Mutations in an antibody Fv against a universal stress protein

The target was a universal stress protein from Desulfovermiculus: MESADLSIRGERILVALDGSAPSNQALERAISLAKKCEKCRGKIFLIRVLEMSGQEDEGAEGQNRLVEDMKKNLGQIEQEVKKQGLECESTVYTGPQIAPLIVQEAKDKDIDIIAMGTHGWTGETAIVAMGSVARKVLCTSPCPVLIIPPNISEQKQAECTRS

The starting Fv, numbered sequentially along each chain, was: VH: EVQLVESGGGLVQPGKSLKLSCEASGFDEDVYQDHWVRQAPGRGLESVAYISVLPIIIKYADAVKGRFTVSRDNAKNLLFLQMNILKSEDTAMYYCARQIDGQLYWGQGTMVTVSS VL: DIQMTQSPSSLPASLGDRVTINCQASQDIGGYLNWYQQKPGKAPKLLIYYASNLADGVPSRFSGSGSGRDSSFTISSLESEDIGSYYCQQSLQDLLTFGPGTKLEIK

In silico complex, binder last:
Amino acid sequence: MESADLSIRGERILVALDGSAPSNQALERAISLAKKCEKCRGKIFLIRVLEMSGQEDEGAEGQNRLVEDMKKNLGQIEQEVKKQGLECESTVYTGPQIAPLIVQEAKDKDIDIIAMGTHGWTGETAIVAMGSVARKVLCTSPCPVLIIPPNISEQKQAECTRS
Amino acid sequence: EVQLVESGGGLVQPGKSLKLSCEASGFDEDVYQDHWVRQAPGRGLESVAYISVLPIIIKYADAVKGRFTVSRDNAKNLLFLQMNILKSEDTAMYYCARQIDGQLYWGQGTMVTVSS
Amino acid sequence: DIQMTQSPSSLPASLGDRVTINCQASQDIGGYLNWYQQKPGKAPKLLIYYASNLADGVPSRFSGSGSGRDSSFTISSLESEDIGSYYCQQSLQDLLTFGPGTKLEIK
């Protein structure tokens, strides 16, 4: 009879990627965090959301190819994460609103921490301004949110303050 | 004290190859990104290559894609740039730079001259 | 790919002058923009990060502002040690892009 190795559950971290340096830095920090438990196995969940509001498209075939290209890119990143000794899975969603899809994925996958950057390609300006996606996730998240600001050494997290 | 030291530059004929090295010391961060940035004489700064650590992501400027390869030996704290099929327009001072928390730490540079 | 431009390309100025250098990105980069000073024969030195934040040890006469596609860098009162080349640089993409530079000279 083969004995099972019952590992301590490691961190389950959802990383929202949009191709920007801040989102890639969020991934790097998530991996560093997940690796801190030497005797447990952390898992990285990659999510990319293509915002589609039902506007006129380039054709259904064109949109499908964009989604397939995103899946290929995400699959490559997934393999690089697995080389770090972590479990990893990735998902591409399409939908009218990015933040609710990220939050729902966090609920569906029993996520311990959401990691994301403060800005993406459509982000706002200045250090005090957050992208609208990051703000909405921070305020509605079922779990802690790790926000990577543009230039930090002392502040690696930001949370939505509630009253 | 953190330090980056480039080496391997020199005079080389067009079409030939050259390998640059960058030795990093004094850094103890586990999350960072490394860059190769070049500057032709009397010209501005041009990023050449990017490599991250966790996970490894590699990017190249269009002008060098297919000819240059960035790599790293973490055990020896070395960053490399393999430059193949060198052209006269590759003549420049080559800097390595390490990005930690959005800030770049620069080496002193190594000169590459491509001339027939 | 994000392209960066700067103006002016050359800026002769007198000691004590207020000087301003402009930078434009080809698309919205938010505040992901840095400013560097480079002395001849030296590596670049960070002056301003995230558009408007002063790097450690940088004199308060240096400042930056702007966001999106348009940013500016200002020296409130030029000193002789400020001579050199100035570069803006976007940090929104993994592969960095620098502006073409502005050469600041004393008249």
């Amino acid at each position: 009879m083969e004995s099972a190795d019952l590992s301590i559950r490691g961190e389950r971290i959802l990383v929202a990627l949009d191709g920007s340096a801040p989102s890639n830095q969020a991934l790097e920090r998530a991996i560093s965090l997940a690796k801190k438990c030497e005797k447990c196995r952390g898992k990285i969940f990659l999510i990319r959301v293509l915002e589609m509001s039902g506007q006129e498209d380039e054709g259904a075939e064109g949109q499908n190819r964009l989604v397939e290209d995103m899946k290929k890119n995400l699959g490559q990143i997934e393999q690089e994460v697995k080389k770090q000794g972590l479990e990893c899975e990735s998902t591409v969603y399409t939908g009218p609103q990015i933040a609710p899809l990220i939050v729902q994925e966090a609920k569906d996958k029993d996520i311990d921490i959401i990691a994301m950057g403060t800005h993406g390609w459509t982000g706002e300006t200045a250090i005090v301004a957050m992208g609208s996606v990051a703000r909405k996730v921070l305020c509605t998240s079922p779990c802690p949110v790790l926000i990577i600001p543009p230039n930090i050494s002392e502040q690696k997290q930001a949370e939505c303050t509630r009253s | 004290e953190v330090q980056l030291v480039e080496s391997g530059g020199g005079l080389v004929q067009p079409g030939k190859s050259l390998k640059l090295s960058c030795e990093a010391s004094g850094f103890d961060e586990d999350v960072y990104q490394d860059h190769w940035v070049r500057q032709a004489p009397g010209r501005g700064l041009e990023s050449v290559a990017y490599i991250s650590v966790l996970p490894i992501i590699i990017k190249y400027a269009d002008a060098v894609k297919g000819r240059f390869t960035v790599s790293r030996d973490n055990a020896k704290n070395l960053l490399f740039l393999q430059m193949n099929i060198l052209k006269s327009e590759d003549t420049a001072m080559y800097y390595c730079a390490r990005q930690i928390d959005g800030q770049l730490y620069w080496g002193q540079g190594t000169m590459v001259t491509v001339s027939s | 790919d994000i392209q960066m431009t700067q103006s002016p390309s050359s800026l002769p100025a007198s000691l004590g002058d207020r000087v301003t250098i402009n930078c434009q990105a080809s698309q919205d980069i938010g505040g992901y923009l840095n400013w560097y000073q480079q002395k001849p024969g030296k590596a670049p030195k960070l002056l301003i990060y995230y558009a408007s934040n002063l790097a450690d040890g940088v004199p308060s006469r240096f400042s930056g502002s702007g966001s999106g596609r348009d940013s500016s860098f200002t020296i409130s009162s030029l000193e002789s040690e400020d001579i050199g080349s100035y570069y803006c640089q976007q940090s929104l993409q993994d592969l960095l892009t620098f502006g073409p530079g502005t050469k600041l000279e004393i008249k």

All structures here were computed rather than measured, so every effect on binding should be read as a prediction.

1. Following heavy-chain I56P, the complex showed impaired binding in the prediction. Ile56, in CDR-H2, had only grazed target Glu80, and the mutant could not be placed reliably on the target. With so little contact to lose, the cost may have come from proline restricting the loop's backbone. The starting design remained the parent sequence.

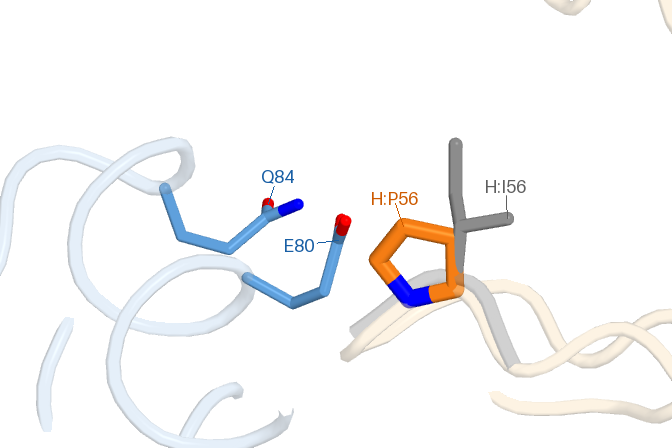
Heavy-chain I56P laid onto the parent pose near target Glu80 and Gln84, with the old side chain gray, the new one orange and target residues blue. Throughout, dashed lines are the polar contacts of just the one model drawn; the text counts only contacts that most of the models share.

2. Heavy-chain D101T seemed to leave predicted affinity intact. Asp101, in CDR-H3, had formed a salt bridge with target Arg29, whereas the neutral threonine only brushed Arg29, Pro150, Asn151 and Ile152. The charge pair apparently contributed little overall, as can happen when shedding water offsets the attraction. The parent sequence kept aspartate.

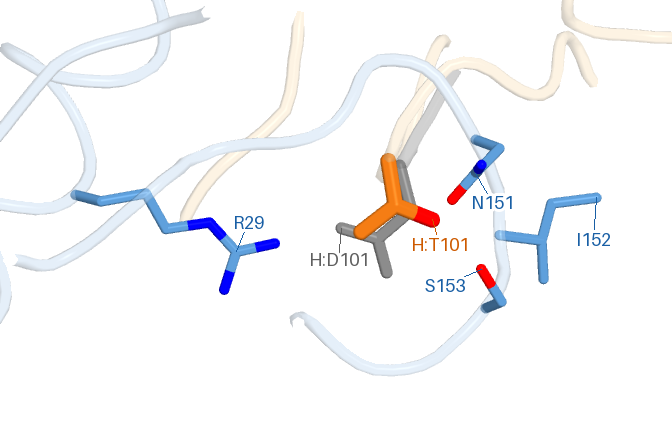
Heavy-chain D101T with target Arg29, Asn151, Ile152 and Ser153.

3. Put simply, heavy-chain V31H was predicted to make the binder stick less tightly. Val31, in CDR-H1, had rested against Glu28 and Arg29 on a target helix. The histidine design gave no dependable pose and was dropped. Its larger, more polar ring may have fitted poorly where a compact valine had lain against those long side chains.

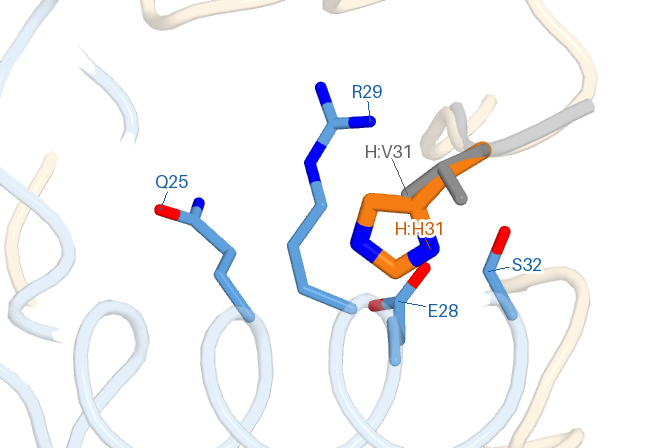
Heavy-chain V31H laid onto the parent pose near target Gln25, Glu28, Arg29 and Ser32.

4. As for light-chain L92V, modelled binding suffered. Leu92, in CDR-L3, had packed against target Ser20 and made a backbone-to-backbone hydrogen bond with Ala21. The mutant's placement was uncertain, but valine branches right beside the main chain and may have disfavored the geometry of that bond. Leucine stayed.

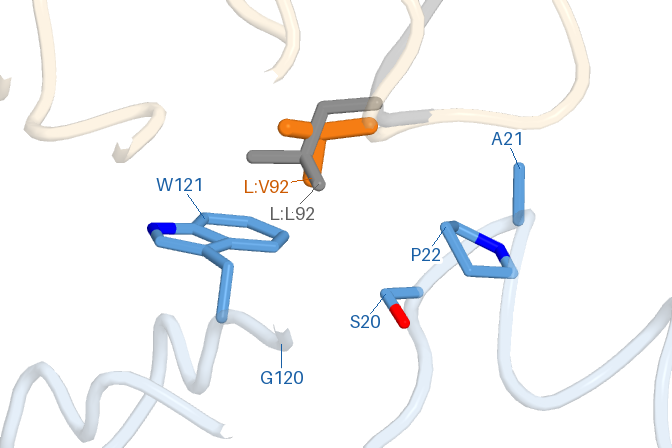
Light-chain L92V with target Ser20, Ala21, Pro22, Gly120 and Trp121.

5. The computed result for heavy-chain Q103S was weaker binding. Gln103, in CDR-H3, had made only glancing contact with target Asn151, and no trustworthy pose emerged with the shorter serine. The contacts did not explain the loss, and the mutation was discarded.

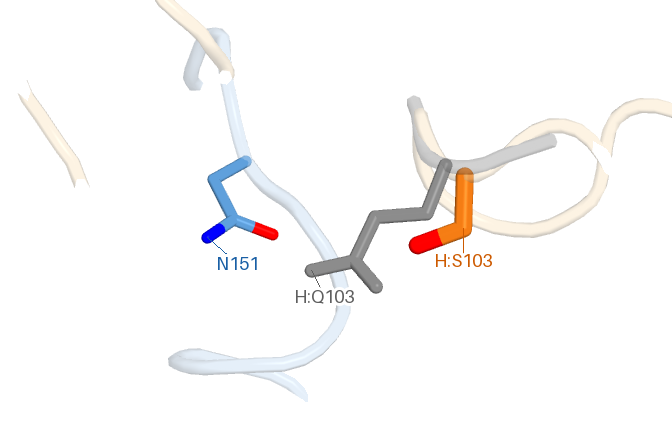
Heavy-chain Q103S with target Asn151.

6. Following heavy-chain G102D, the complex was predicted to bind less well. Gly102, in CDR-H3, had lain just within reach of target Pro150 and Asn151. The aspartate design had no well-defined pose and was set aside. A charged side chain may have crowded this spot, or the loop may have needed glycine's backbone freedom.

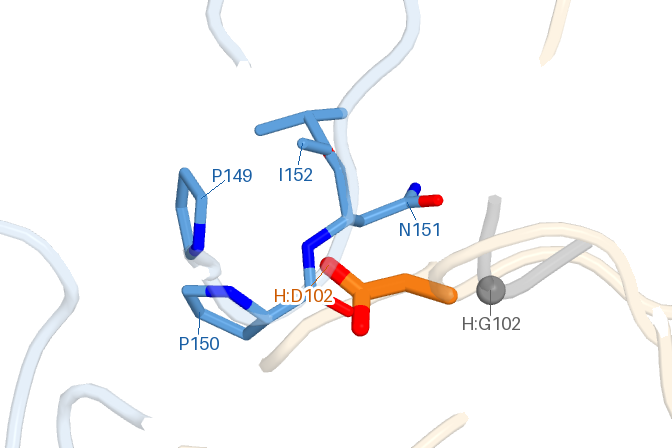
Heavy-chain G102D laid onto the parent pose near target Pro149, Pro150, Asn151 and Ile152.

7. Light-chain G31Y seemed to diminish computed affinity. Gly31, in CDR-L1, had held no consistent contact with the target, and the tyrosine design could not be positioned with confidence. Since no steady interaction had been removed, the bulky aromatic ring was possibly hard to accommodate. The parent sequence was unchanged.

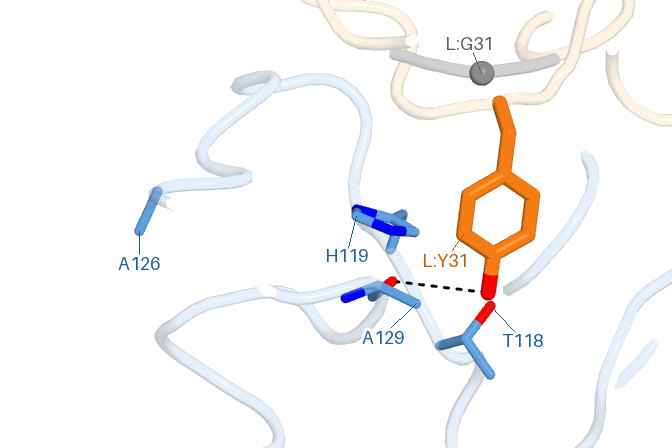
Light-chain G31Y with target Thr118, His119, Ala126 and Ala129.

8. In plain terms, light-chain Y32T loosened the binder's predicted hold. Tyr32, in CDR-L1, had lain against target Pro22, His119 and Pro150, all ring-bearing partners that suit an aromatic face. The mutant's pose was unresolved, but a small threonine probably could not span the same surface. Tyrosine was retained.

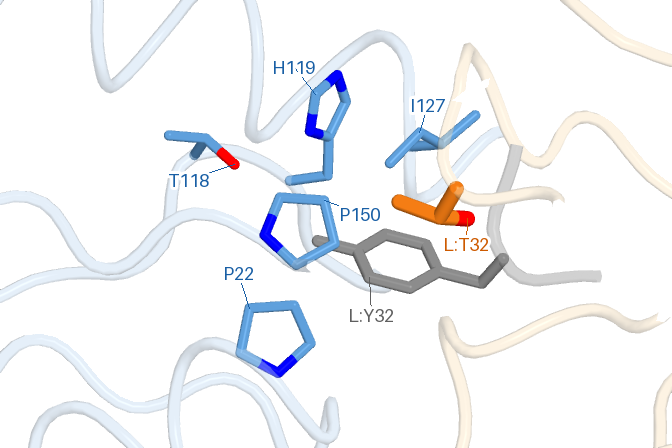
Light-chain Y32T with target Pro22, Thr118, His119, Ile127 and Pro150.

9. In the case of heavy-chain I57V, predicted binding suffered. Ile57, in CDR-H2, had leaned on Asn24 in a target helix. Valine is shorter by one carbon and may have fallen short of that contact, although the lack of a reliable pose left this unconfirmed. The mutation was not kept.

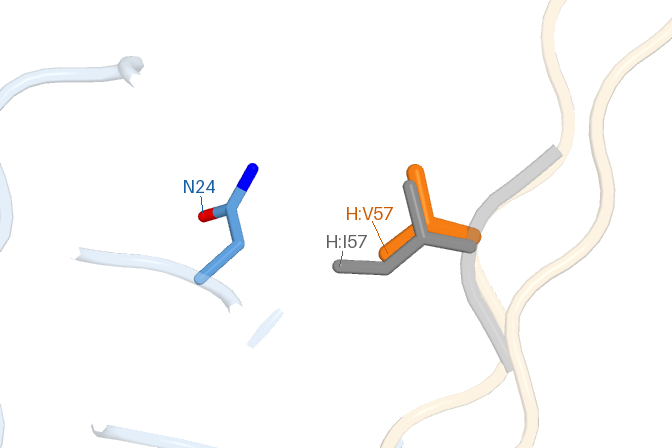
Heavy-chain I57V laid onto the parent pose near target Asn24.

10. For heavy-chain Q103P, the computation gave weaker binding. Glutamine's faint contact with target Asn151 again offered little explanation, and the mutant had no settled placement. That both serine and proline fared worse suggested a role for Gln103 in supporting the shape of CDR-H3, and it stayed in the parent sequence.

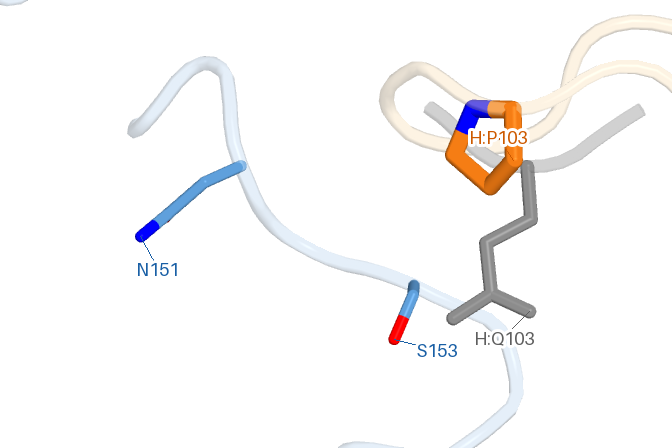
Heavy-chain Q103P with target Asn151 and Ser153.

11. Following light-chain L92N, the modelled complex showed improved binding. Asn92 kept the backbone hydrogen bond with target Ala21 but gave up leucine's packing against Ser20, and the pose shifted. Light-chain Tyr32 gained a hydrogen bond to the backbone of target Ile148, and light-chain Tyr50 settled against target Pro149. Both tyrosines lost their packing with target Pro150, as did light-chain Tyr49 with target Asn151. Unlike valine, asparagine is unbranched at its beta carbon, so it may have preserved the local backbone while letting the light chain reseat. This design became the parent sequence.

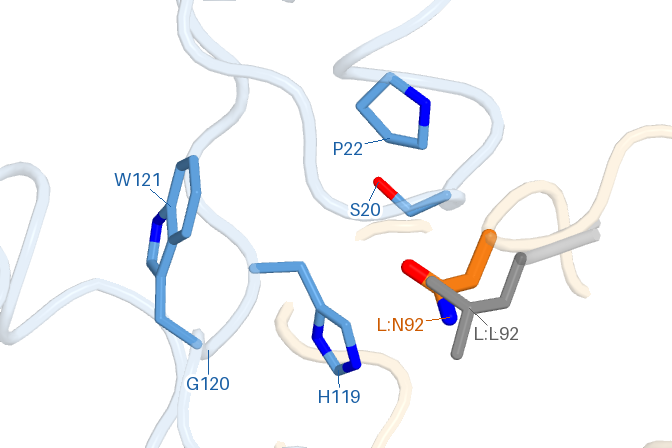
Light-chain L92N with target Ser20, Pro22, His119, Gly120 and Trp121.

12. Light-chain G31I seemed to enhance predicted affinity. In the new parent sequence, Gly31 had merely skimmed target Met130. Isoleucine made a backbone-to-backbone hydrogen bond with target His119 and packed against Gly120 and Pro149. An aliphatic side chain may have fitted this target loop better than tyrosine, although tyrosine had been tried only before the pose shifted. The mutation was carried forward.

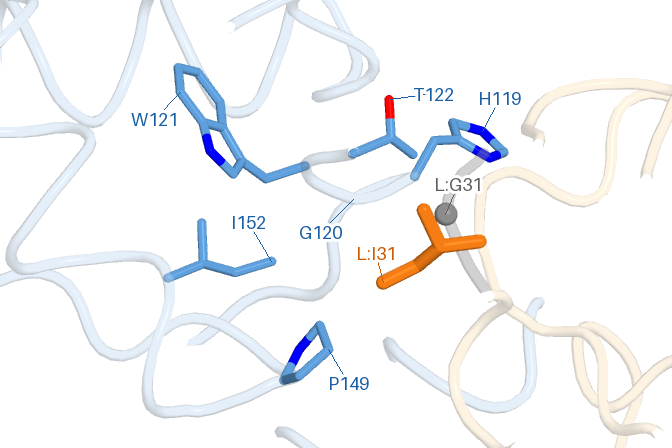
Light-chain G31I with target His119, Gly120, Trp121, Thr122, Pro149 and Ile152.

13. Put simply, heavy-chain P55L left the binder sticking about as before in the prediction. Pro55, in CDR-H2, had nestled against target Leu27, Ile31 and Glu80. Leucine kept only a light touch on Glu80, while heavy-chain Ser52 gained a hydrogen bond to target Glu28. The new bond may have offset the lost packing. The parent sequence kept proline.

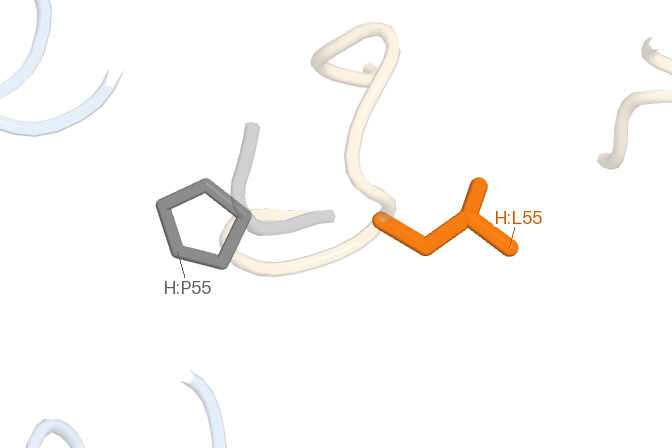
Heavy-chain P55L, with the parent binder laid onto the new pose and no target residue close enough to draw.

14. With heavy-chain V53S, predicted binding improved greatly. Val53, in CDR-H2, had scarcely reached target Glu28 and Gln84. Serine made no lasting target contact, and light-chain Ile31 lost its packing against target Pro149, so the contacts did not explain the gain. A small polar residue may simply have suited the loop's conformation or exposure to water better. This design became the parent sequence.

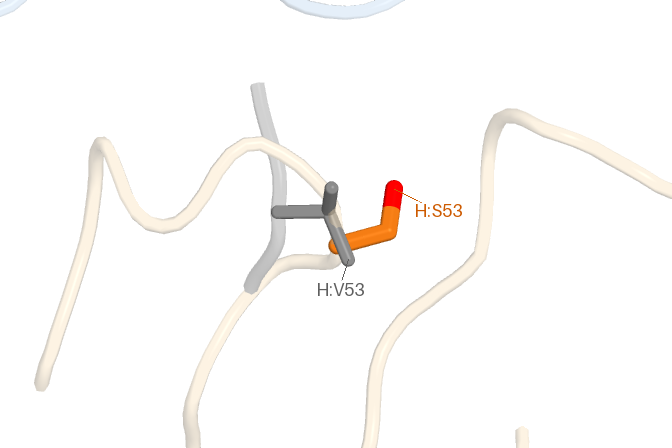
Heavy-chain V53S, with no target residue near enough to be shown.

15. The computed outcome of light-chain D94Y was far weaker binding. Asp94, in CDR-L3, had hydrogen-bonded to target Asn24, and the tyrosine design yielded no credible pose. A short carboxylate is a good partner for an asparagine amide, and a large ring probably could not reproduce that geometry. Aspartate was retained.

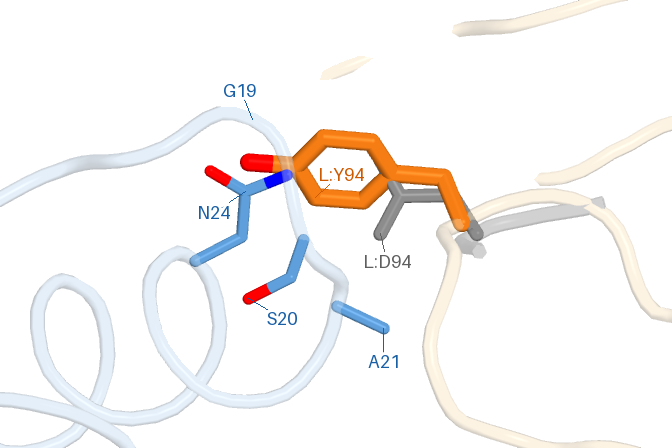
Light-chain D94Y laid onto the parent pose near target Gly19, Ser20, Ala21 and Asn24.

16. Light-chain S52T appeared to leave modelled affinity intact. Ser52, in CDR-L2, had been in marginal contact with target Thr122, and threonine made no persistent contact. A conservative exchange at the rim of the interface apparently mattered little, and it was not adopted.

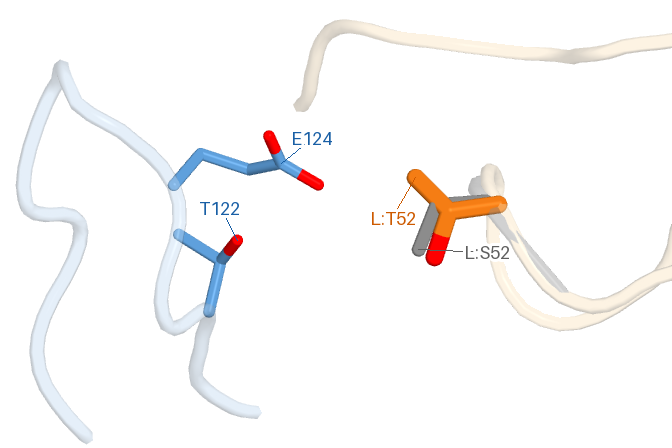
Light-chain S52T with target Thr122 and Glu124.

17. In short, light-chain S91A was predicted to make the binder hold less tightly. Ser91, in CDR-L3, had brushed target Ala21 and Pro22, whereas alanine brushed only Ala21. Elsewhere, light-chain Ile31 lost its backbone hydrogen bond with target His119, and light-chain Tyr32 lost its packing against target Pro149. The serine hydroxyl may therefore have helped to position the neighboring CDR-L1. The mutation was rejected.

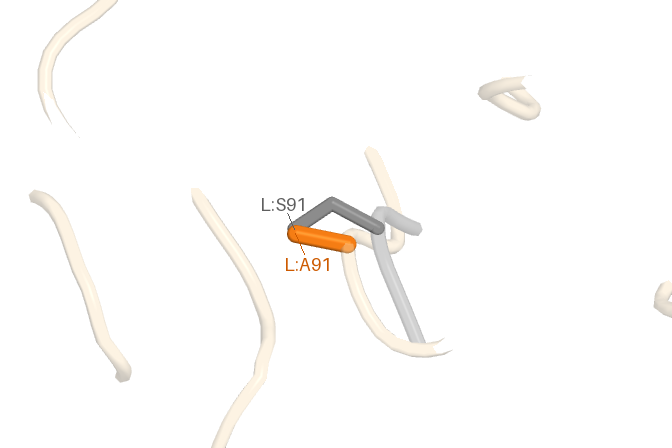
Light-chain S91A, with no target residue close enough to appear.

The best design was design 14, which combined light-chain L92N and G31I with heavy-chain V53S. Its interface was modelled with confidence, and it was predicted to bind far better than the starting Fv.

Its sequence was: VH: EVQLVESGGGLVQPGKSLKLSCEASGFDEDVYQDHWVRQAPGRGLESVAYISSLPIIIKYADAVKGRFTVSRDNAKNLLFLQMNILKSEDTAMYYCARQIDGQLYWGQGTMVTVSS VL: DIQMTQSPSSLPASLGDRVTINCQASQDIGIYLNWYQQKPGKAPKLLIYYASNLADGVPSRFSGSGSGRDSSFTISSLESEDIGSYYCQQSNQDLLTFGPGTKLEIK

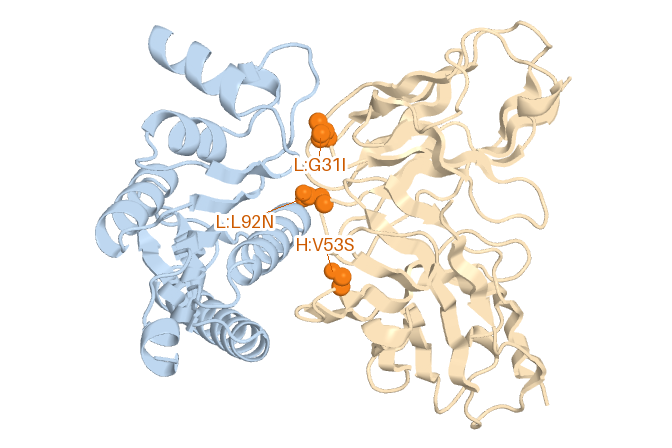
The whole final complex, with the target pale blue, the binder pale orange and the side chains that differ from the start as orange spheres.

The predictions favored a light chain that engaged the target's backbone. Aromatic Tyr32 was central, packing against target Pro22, Thr118, His119 and Pro149 and hydrogen-bonding to the backbones of Thr118 and Ile148. Around it, the preferred light-chain residues were an aliphatic isoleucine at 31 against target His119 to Trp121, asparagine at 92 paired with target Ala21, a short aspartate at 94 bonded to target Asn24, and a hydroxyl-bearing serine at 91.

On the heavy chain, they favored a compact valine at 31 against target Glu28 and Arg29, isoleucine over valine at 57, and a small polar serine at 53. Heavy-chain Asp30, Gln33 and Leu54 met target Ser32, Glu28 and Ile31 respectively, and light-chain Asp28 and Tyr50 met target His119 and Pro149, but none of these binder residues was varied. Heavy-chain Pro55 and the Asp101 salt bridge could each be replaced with little predicted effect.

The predictions argued most strongly against tyrosine at light-chain 94. They also disfavored tyrosine at 31, threonine at 32 and valine at 92 in the light chain, and histidine at 31, proline at 56 and the tested replacements of Gly102 and Gln103 in the heavy chain. Even loop residues that hardly reached this target could not be assumed free to change.